# Designing a minibinder for an acyl carrier protein

The target is an acyl carrier protein from Micromonospora.

Target sequence: MSVTVQDIVDLINAKLGSHADHNLDANSSLRDIGLSSLQTADIVFTIEDRLGIEFDAGRAADIATIGDLVELANSTALTETQS

Starting binder sequence: NEEKLEELEKVLEELGGSREGLYLKAFIEERAEVEREMEKLKEDEDEGEEEREAELQKKIEELKDFAEKFIERLRRKGEEGKAKILYNFIFPGQ

All structures and outcomes here are computed predictions, not experimental measurements.

1. If the Ala26→Val + Lys69→Arg variant were built, would it outbind the starting design? Most likely yes, by prediction. On binder helix 2, Ala26 touches only target Ser37, while the larger valine also reaches Leu38 and Ala41, though binder Phe27 loses Leu38. On helix 3, Arg69 keeps lysine's salt bridge to target Asp42 and adds a hydrogen bond to Thr46, despite the like charge of target Lys15 nearby. Either substitution could account for the gain. The pair becomes the template, the best design so far, on which the next trial builds.

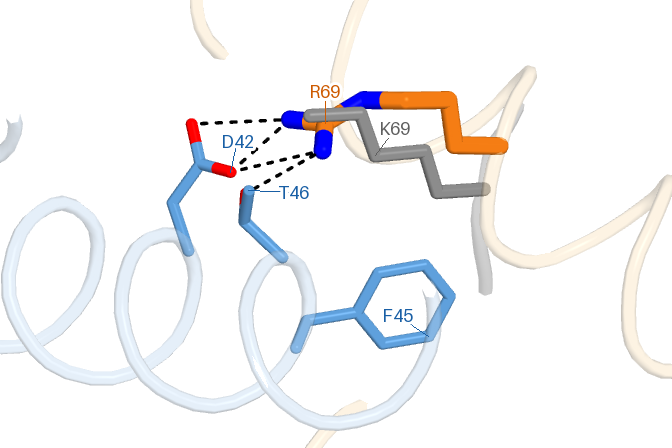
Lys69→Arg beside target Asp42, Phe45 and Thr46, with the old side chain gray, the new one orange and target residues blue. In every panel, a dashed line is a polar contact in that particular model; some don't hold up in repeat predictions, and the text doesn't count them.

2. Would you expect Glu30→Leu + Phe66→Leu to help the binder engage the target? No, it should hinder engagement, and the variant has no reliable predicted placement. In the template, Glu30 rests against target Leu38, and Phe66 on helix 3 spans target Leu38, Asp42 and Phe45. Leucine may be too small to replace that broad ring, although the change at position 30 could also matter. Neither is kept.

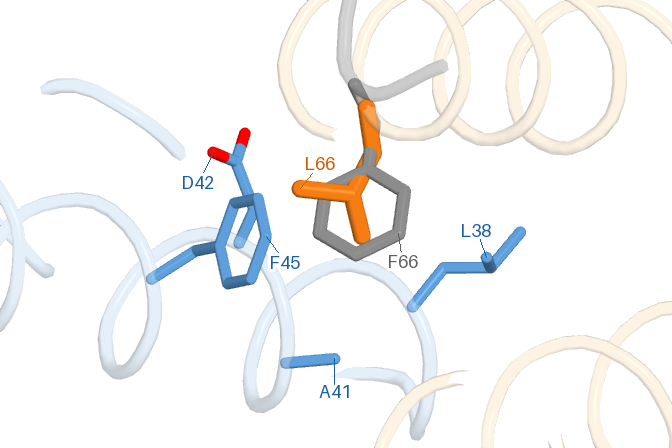
Phe66→Leu with target Leu38, Ala41, Asp42 and Phe45.

3. What does Tyr23→Met + Arg69→Gly do to predicted affinity? It reduces it sharply, leaving no dependable bound arrangement. Tyr23 on helix 2 packs against target Ala41, Phe45 and Glu48 and hydrogen-bonds to Glu48. Methionine has neither the ring nor the hydroxyl. Glycine removes Arg69's links to target Asp42 and Thr46 and tends to loosen a helix. Both are plausible causes, and the template stands.

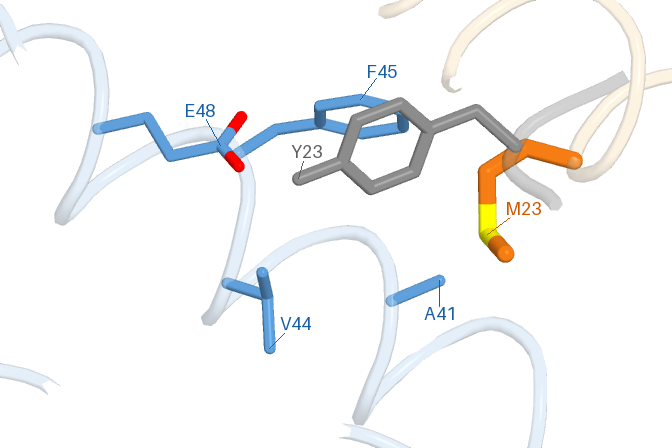
Tyr23→Met with target Ala41, Val44, Phe45 and Glu48.

4. Does Glu30→Arg + Leu63→Phe leave predicted affinity intact? No, it drops, and where the binder sits becomes uncertain. Both original residues pack against target Leu38, one from each of the binder's contacting helices. Two bulkier side chains may crowd that spot, but without a trustworthy structure this is only an inference. The pair is discarded.

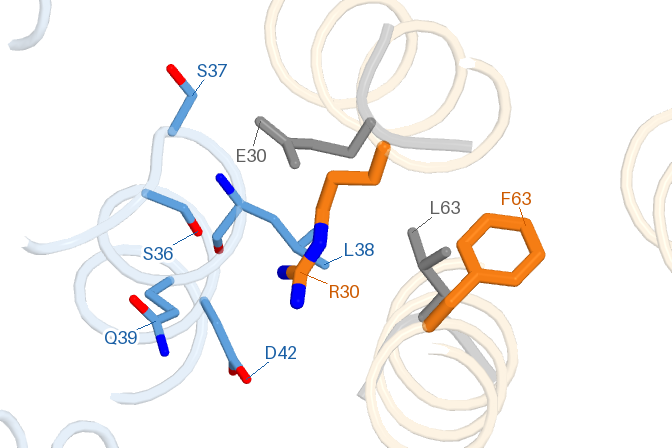
Glu30→Arg + Leu63→Phe, with the variant laid onto the earlier design's pose, beside target Ser36, Ser37, Leu38, Gln39 and Asp42.

5. Is the Arg19→Met version a better binder than the template? Yes, it is predicted to be. At the start of helix 2, Arg19 forms a salt bridge with target Glu48, packs on Glu54 and Phe55, and hydrogen-bonds to the Phe55 backbone. Methionine gives up the polar bonds but lies against all three residues, plus target Ala57 and Ala60. Binder Leu22 also gains contact with Ala57. Wider nonpolar packing seems to be worth more here than charge pairing, even on an acidic target. Met19 joins the template.

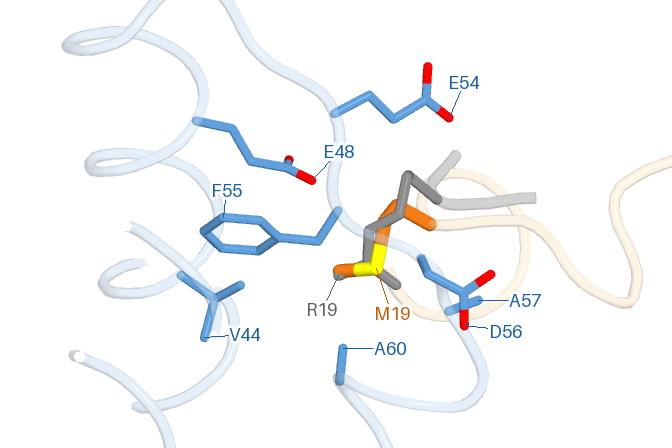
Arg19→Met with target Val44, Glu48, Glu54, Phe55, Asp56, Ala57 and Ala60.

6. Would a Val26→Ala + Lys58→Arg variant beat the template? Probably not, as the two are predicted to be about even. Alanine only grazes target Ser37, Leu38 and Ala41, where valine packs, while binder Tyr23 gains target Val44. On helix 3, Lys58 brushes target Gln39 and arginine finds no lasting partner. Valine thus seems dispensable here, which hints that Arg69 mattered more in trial 1. The template keeps Val26 and Lys58.

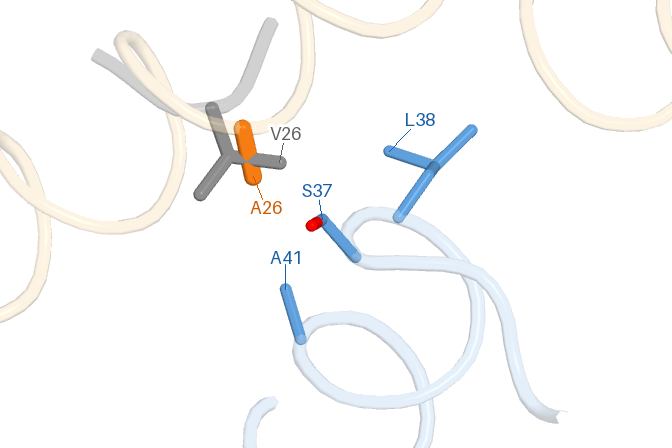
Val26→Ala with target Ser37, Leu38 and Ala41.

7. Should Leu22→Phe + Phe27→Ile help the binder engage the target? Yes, it is expected to help. On helix 2, Leu22 touches target Ala57, whereas phenylalanine lies against Ala41. Binder Phe66 also gains Ala41, while Val26 loses target Ser37. Alanine's tiny side chain leaves room for rings to gather around it, which may explain the gain. Position 27 has no stable contact before or after, but could act through the binder's own packing. Both are carried forward.

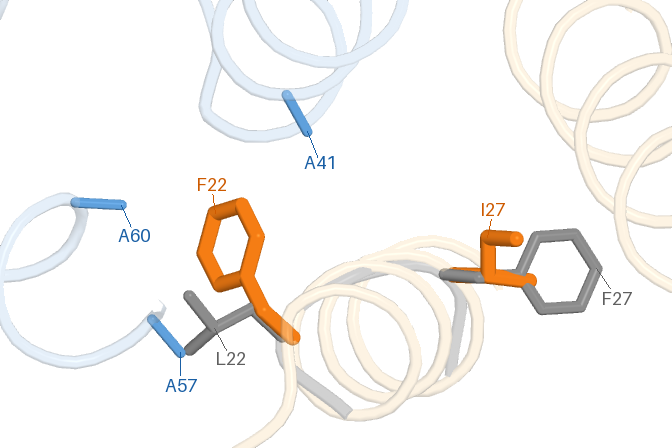
Leu22→Phe + Phe27→Ile with target Ala41, Ala57 and Ala60.

8. How does Glu9→Gln + Lys42→Arg affect predicted affinity? It leaves it about the same. Binder positions 9, on helix 1, and 42, on helix 2, make no sustained contact with the target in either form. Removing a negative charge might seem useful against an acidic protein, but away from the interface it brings no evident benefit. The template is unchanged.

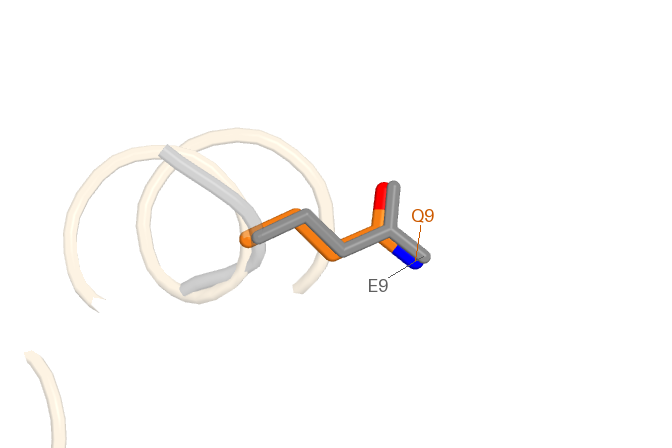
Glu9→Gln, with no target residue close enough to be drawn.

9. Is predicted affinity unchanged by Ser18→Thr + Glu20→Pro? No, it increases. Ser18, in the loop before helix 2, grazes target Ala57, and threonine lightly touches Glu54 as well. Glu20 has no stable contact, whereas proline packs against target Glu54. Binder Tyr23 also picks up target Val44. Proline fits well in a helix's first turn, and here it removes a negative charge from an acidic neighbourhood. Those are likely benefits, though threonine may contribute too. Both enter the template.

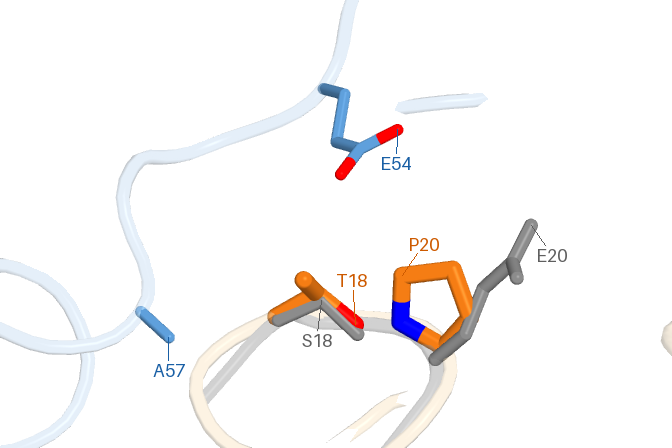
Ser18→Thr + Glu20→Pro with target Glu54 and Ala57.

10. Does Lys59→Arg + Arg73→Lys make a better binder than the template? No, the prediction puts them on par. Position 59 on helix 3 stays clear of the target. Further along, Arg73 packs on target Phe45, hydrogen-bonds to its backbone and forms salt bridges with Glu48 and Asp49. Lysine retains only the Phe45 packing and the Asp49 bridge, which suggests that a long, positive side chain supplies most of what is needed. Neither substitution is adopted.

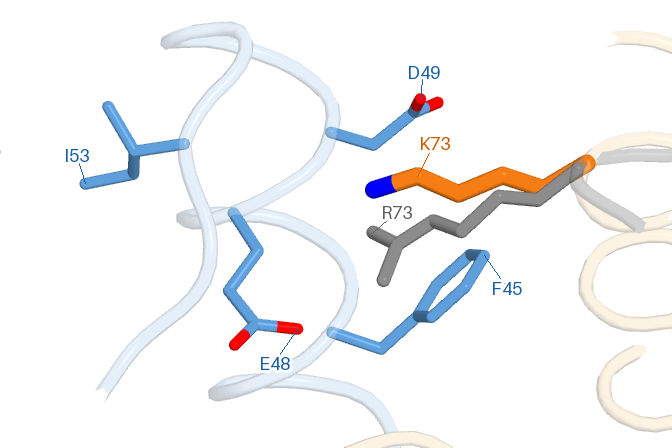
Arg73→Lys with target Phe45, Glu48, Asp49 and Ile53.

11. If Tyr23→Asp + Glu30→Phe were built, would it outbind the template? Probably not, since it is predicted to fall far short and has no credible docked position. Tyr23 now covers target Ala41, Val44, Phe45 and Glu48, hydrogen-bonding to Glu48 and the Phe45 backbone. Aspartate is too short to cover that patch and would bring negative charge toward Glu48. Replacing Glu30 beside target Leu38 with a ring may add to the damage. Both are dropped.

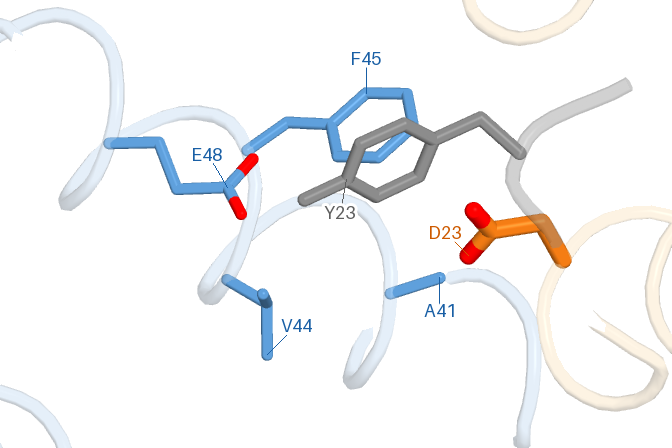
Tyr23→Asp with target Ala41, Val44, Phe45 and Glu48.

12. Would you expect Asn1→Ser + Gly16→Ser to improve engagement? Yes, the prediction says it should. Yet neither the binder's first residue nor position 16, in the loop between helices 1 and 2, holds a contact with the target before or after. The contacts do not explain this gain. Both serines pass into the template.

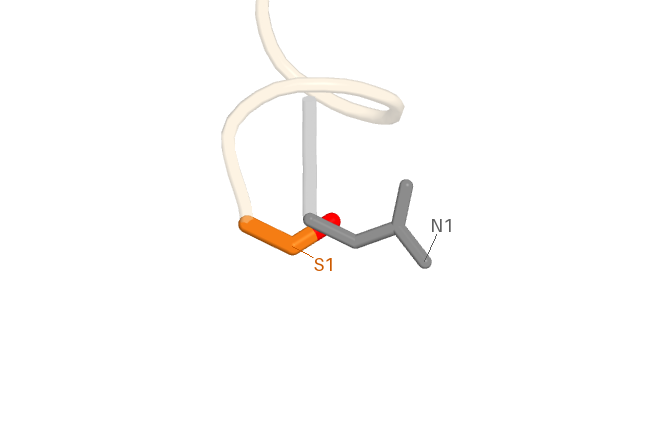
Asn1→Ser, with no target residue close enough to be drawn.

13. What does Gly93→Asn do to predicted affinity? Essentially nothing. This position in the binder's tail is off the interface with either residue. Elsewhere, binder Met19 loses its packing on target Glu48 and binder Glu62 loses a hydrogen bond to target Gln39, so those contacts may be marginal. Gly93 stays.

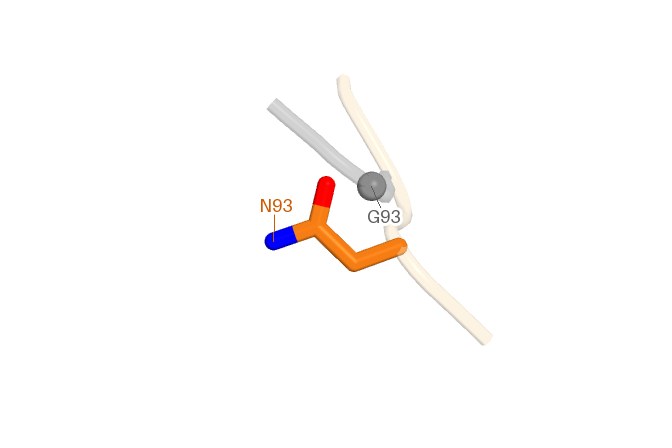
Gly93→Asn, with no target residue close enough to be drawn.

14. Does Glu2→Arg + Lys25→Val preserve predicted affinity? Yes, it stays about the same. Neither position 2 on helix 1 nor position 25 on helix 2 settles against the target, before or after. Even between the contacting binder residues Tyr23 and Val26, a side chain can miss the interface, because neighbours along a helix point different ways. The template remains as it is.

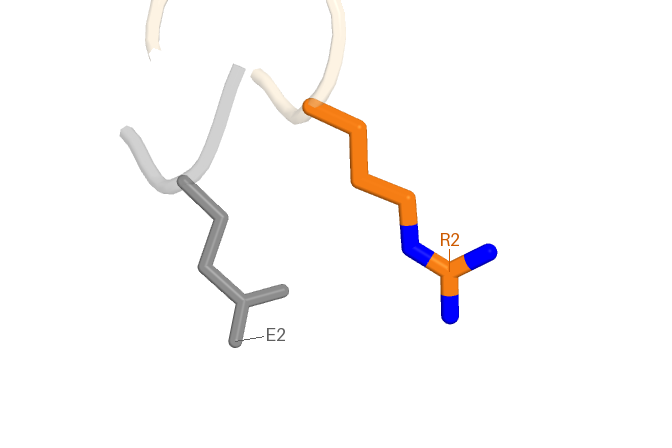
Glu2→Arg, with the old binder laid onto the new pose and no target residue close enough to be drawn.

15. Is the Tyr23→His + Asp65→Asn version the better binder? No, it is predicted to be poorer than the template. Histidine still packs on target Phe45 and hydrogen-bonds to Glu48, but loses the packing on Ala41, Val44 and Glu48 and the bond to the Phe45 backbone. On helix 3, Asn65 removes a like charge near target Asp42, and binder Arg69 gains links to target Thr46 and Asp49. These apparent benefits probably cannot offset the smaller ring's lost coverage. The pair is set aside.

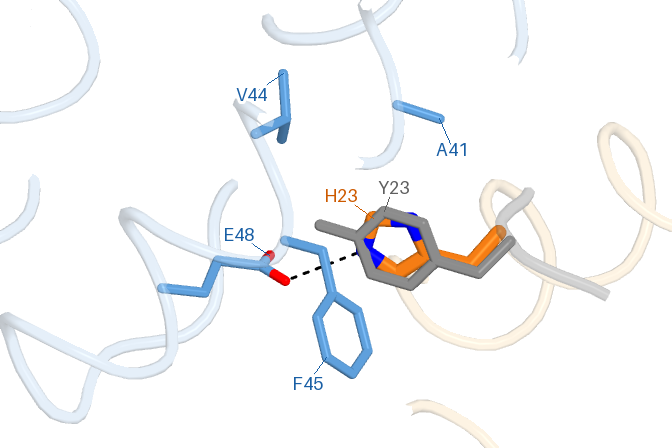
Tyr23→His with target Ala41, Val44, Phe45 and Glu48.

16. Would a Met19→Arg + Arg69→Trp variant beat the template? Probably not, as its predicted binding is far weaker and its placement unresolved. Position 19 gives up methionine's fit from target Glu48 to Ala60, reversing trial 5. Arg69 pairs with target Asp42 and packs on Phe45, and bulky, neutral tryptophan cannot form that salt bridge. Earlier designs docked with Arg19, so tryptophan is the likelier cause of the lost placement. Neither is retained.

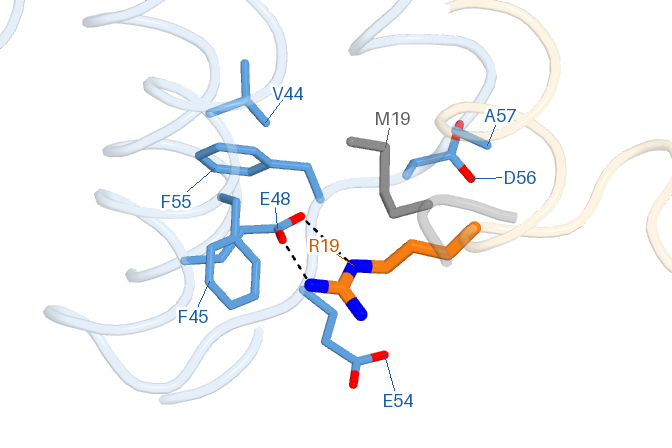
Met19→Arg with target Val44, Phe45, Glu48, Glu54, Phe55, Asp56 and Ala57.

17. Should Tyr23→Leu + Glu62→Ile help the binder engage the target? No, it is expected to hinder it badly. Of tyrosine's four target partners, leucine keeps only Ala41, and both hydrogen bonds disappear. On helix 3, Ile62 trades glutamate's hydrogen bond to target Gln39 for packing on Leu38. Binder Met19 and Phe22 also lose target Glu48 and Ala41, respectively. The Gln39 bond vanished harmlessly in trial 13, so losing tyrosine is the more likely cause. The template stands.

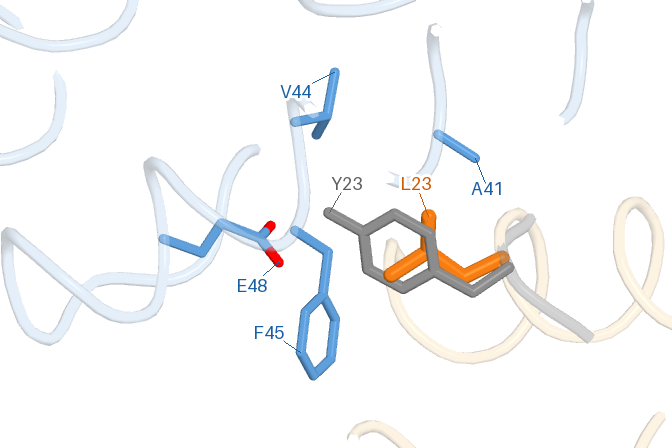
Tyr23→Leu with target Ala41, Val44, Phe45 and Glu48.

18. What does Phe66→Gly + Arg73→Glu do to predicted affinity? It lowers it greatly. Phe66 covers target Leu38, Ala41, Asp42 and Phe45, whereas glycine scarcely reaches Leu38. Glu73 still packs on target Phe45, but loses arginine's salt bridges to Glu48 and Asp49 and places a like charge beside Asp49. Scattered new contacts, including binder Val26 with target Ser37, do not compensate. The gap and the repulsion probably both hurt, and neither substitution is kept.

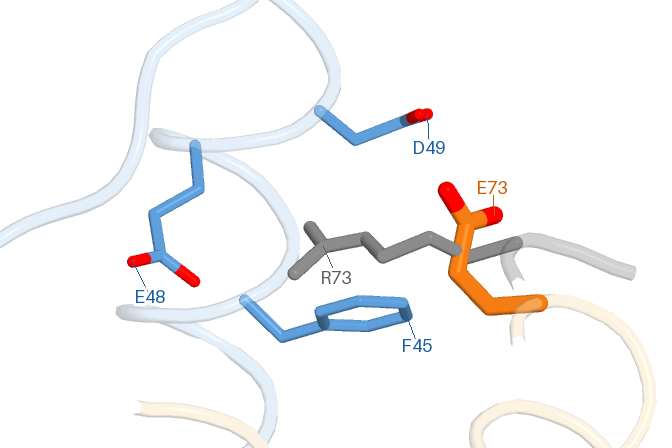
Arg73→Glu with target Phe45, Glu48 and Asp49.

The best design overall is the template from trial 12. It carries Asn1→Ser + Gly16→Ser + Ser18→Thr + Arg19→Met + Glu20→Pro + Leu22→Phe + Ala26→Val + Phe27→Ile + Lys69→Arg. It is predicted to bind far better than the starting design, and its interface is modelled with confidence.

Final binder sequence: SEEKLEELEKVLEELSGTMPGFYLKVIIEERAEVEREMEKLKEDEDEGEEEREAELQKKIEELKDFAERFIERLRRKGEEGKAKILYNFIFPGQ

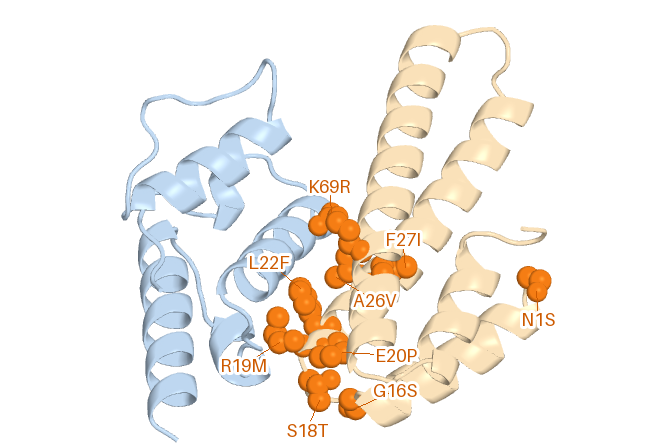
The whole final complex, with the target pale blue, the binder pale orange and side chains that differ from the start as orange spheres.

The predictions favor an aromatic centre over target Leu38, Ala41, Val44 and Phe45, supplied by binder Phe22, Tyr23, Phe66 and Phe70. Tyrosine suits position 23 because it combines broad packing with hydrogen bonds to target Glu48 and the Phe45 backbone. Every variant replacing Tyr23 or Phe66 fares worse, although each also carries a second substitution.

At the start of helix 2, they favor uncharged packing. Flexible Met19 reaches target Phe55, Ala57 and Ala60 and is the only gain traced to a single substitution, while Pro20 sits against target Glu54. Along helix 3, they favor long, positive side chains: Arg69 for target Asp42, arginine or lysine at 73 for Asp49, and, untested but present throughout, Arg76 for Asp49 and Lys77 for Glu54.

With the same caution about paired substitutions, the predictions argue against shrinking the central rings, placing acidic residues at binder positions 23 or 73, putting glycine or tryptophan at 69, and disturbing Glu30 and Leu63 where they flank target Leu38.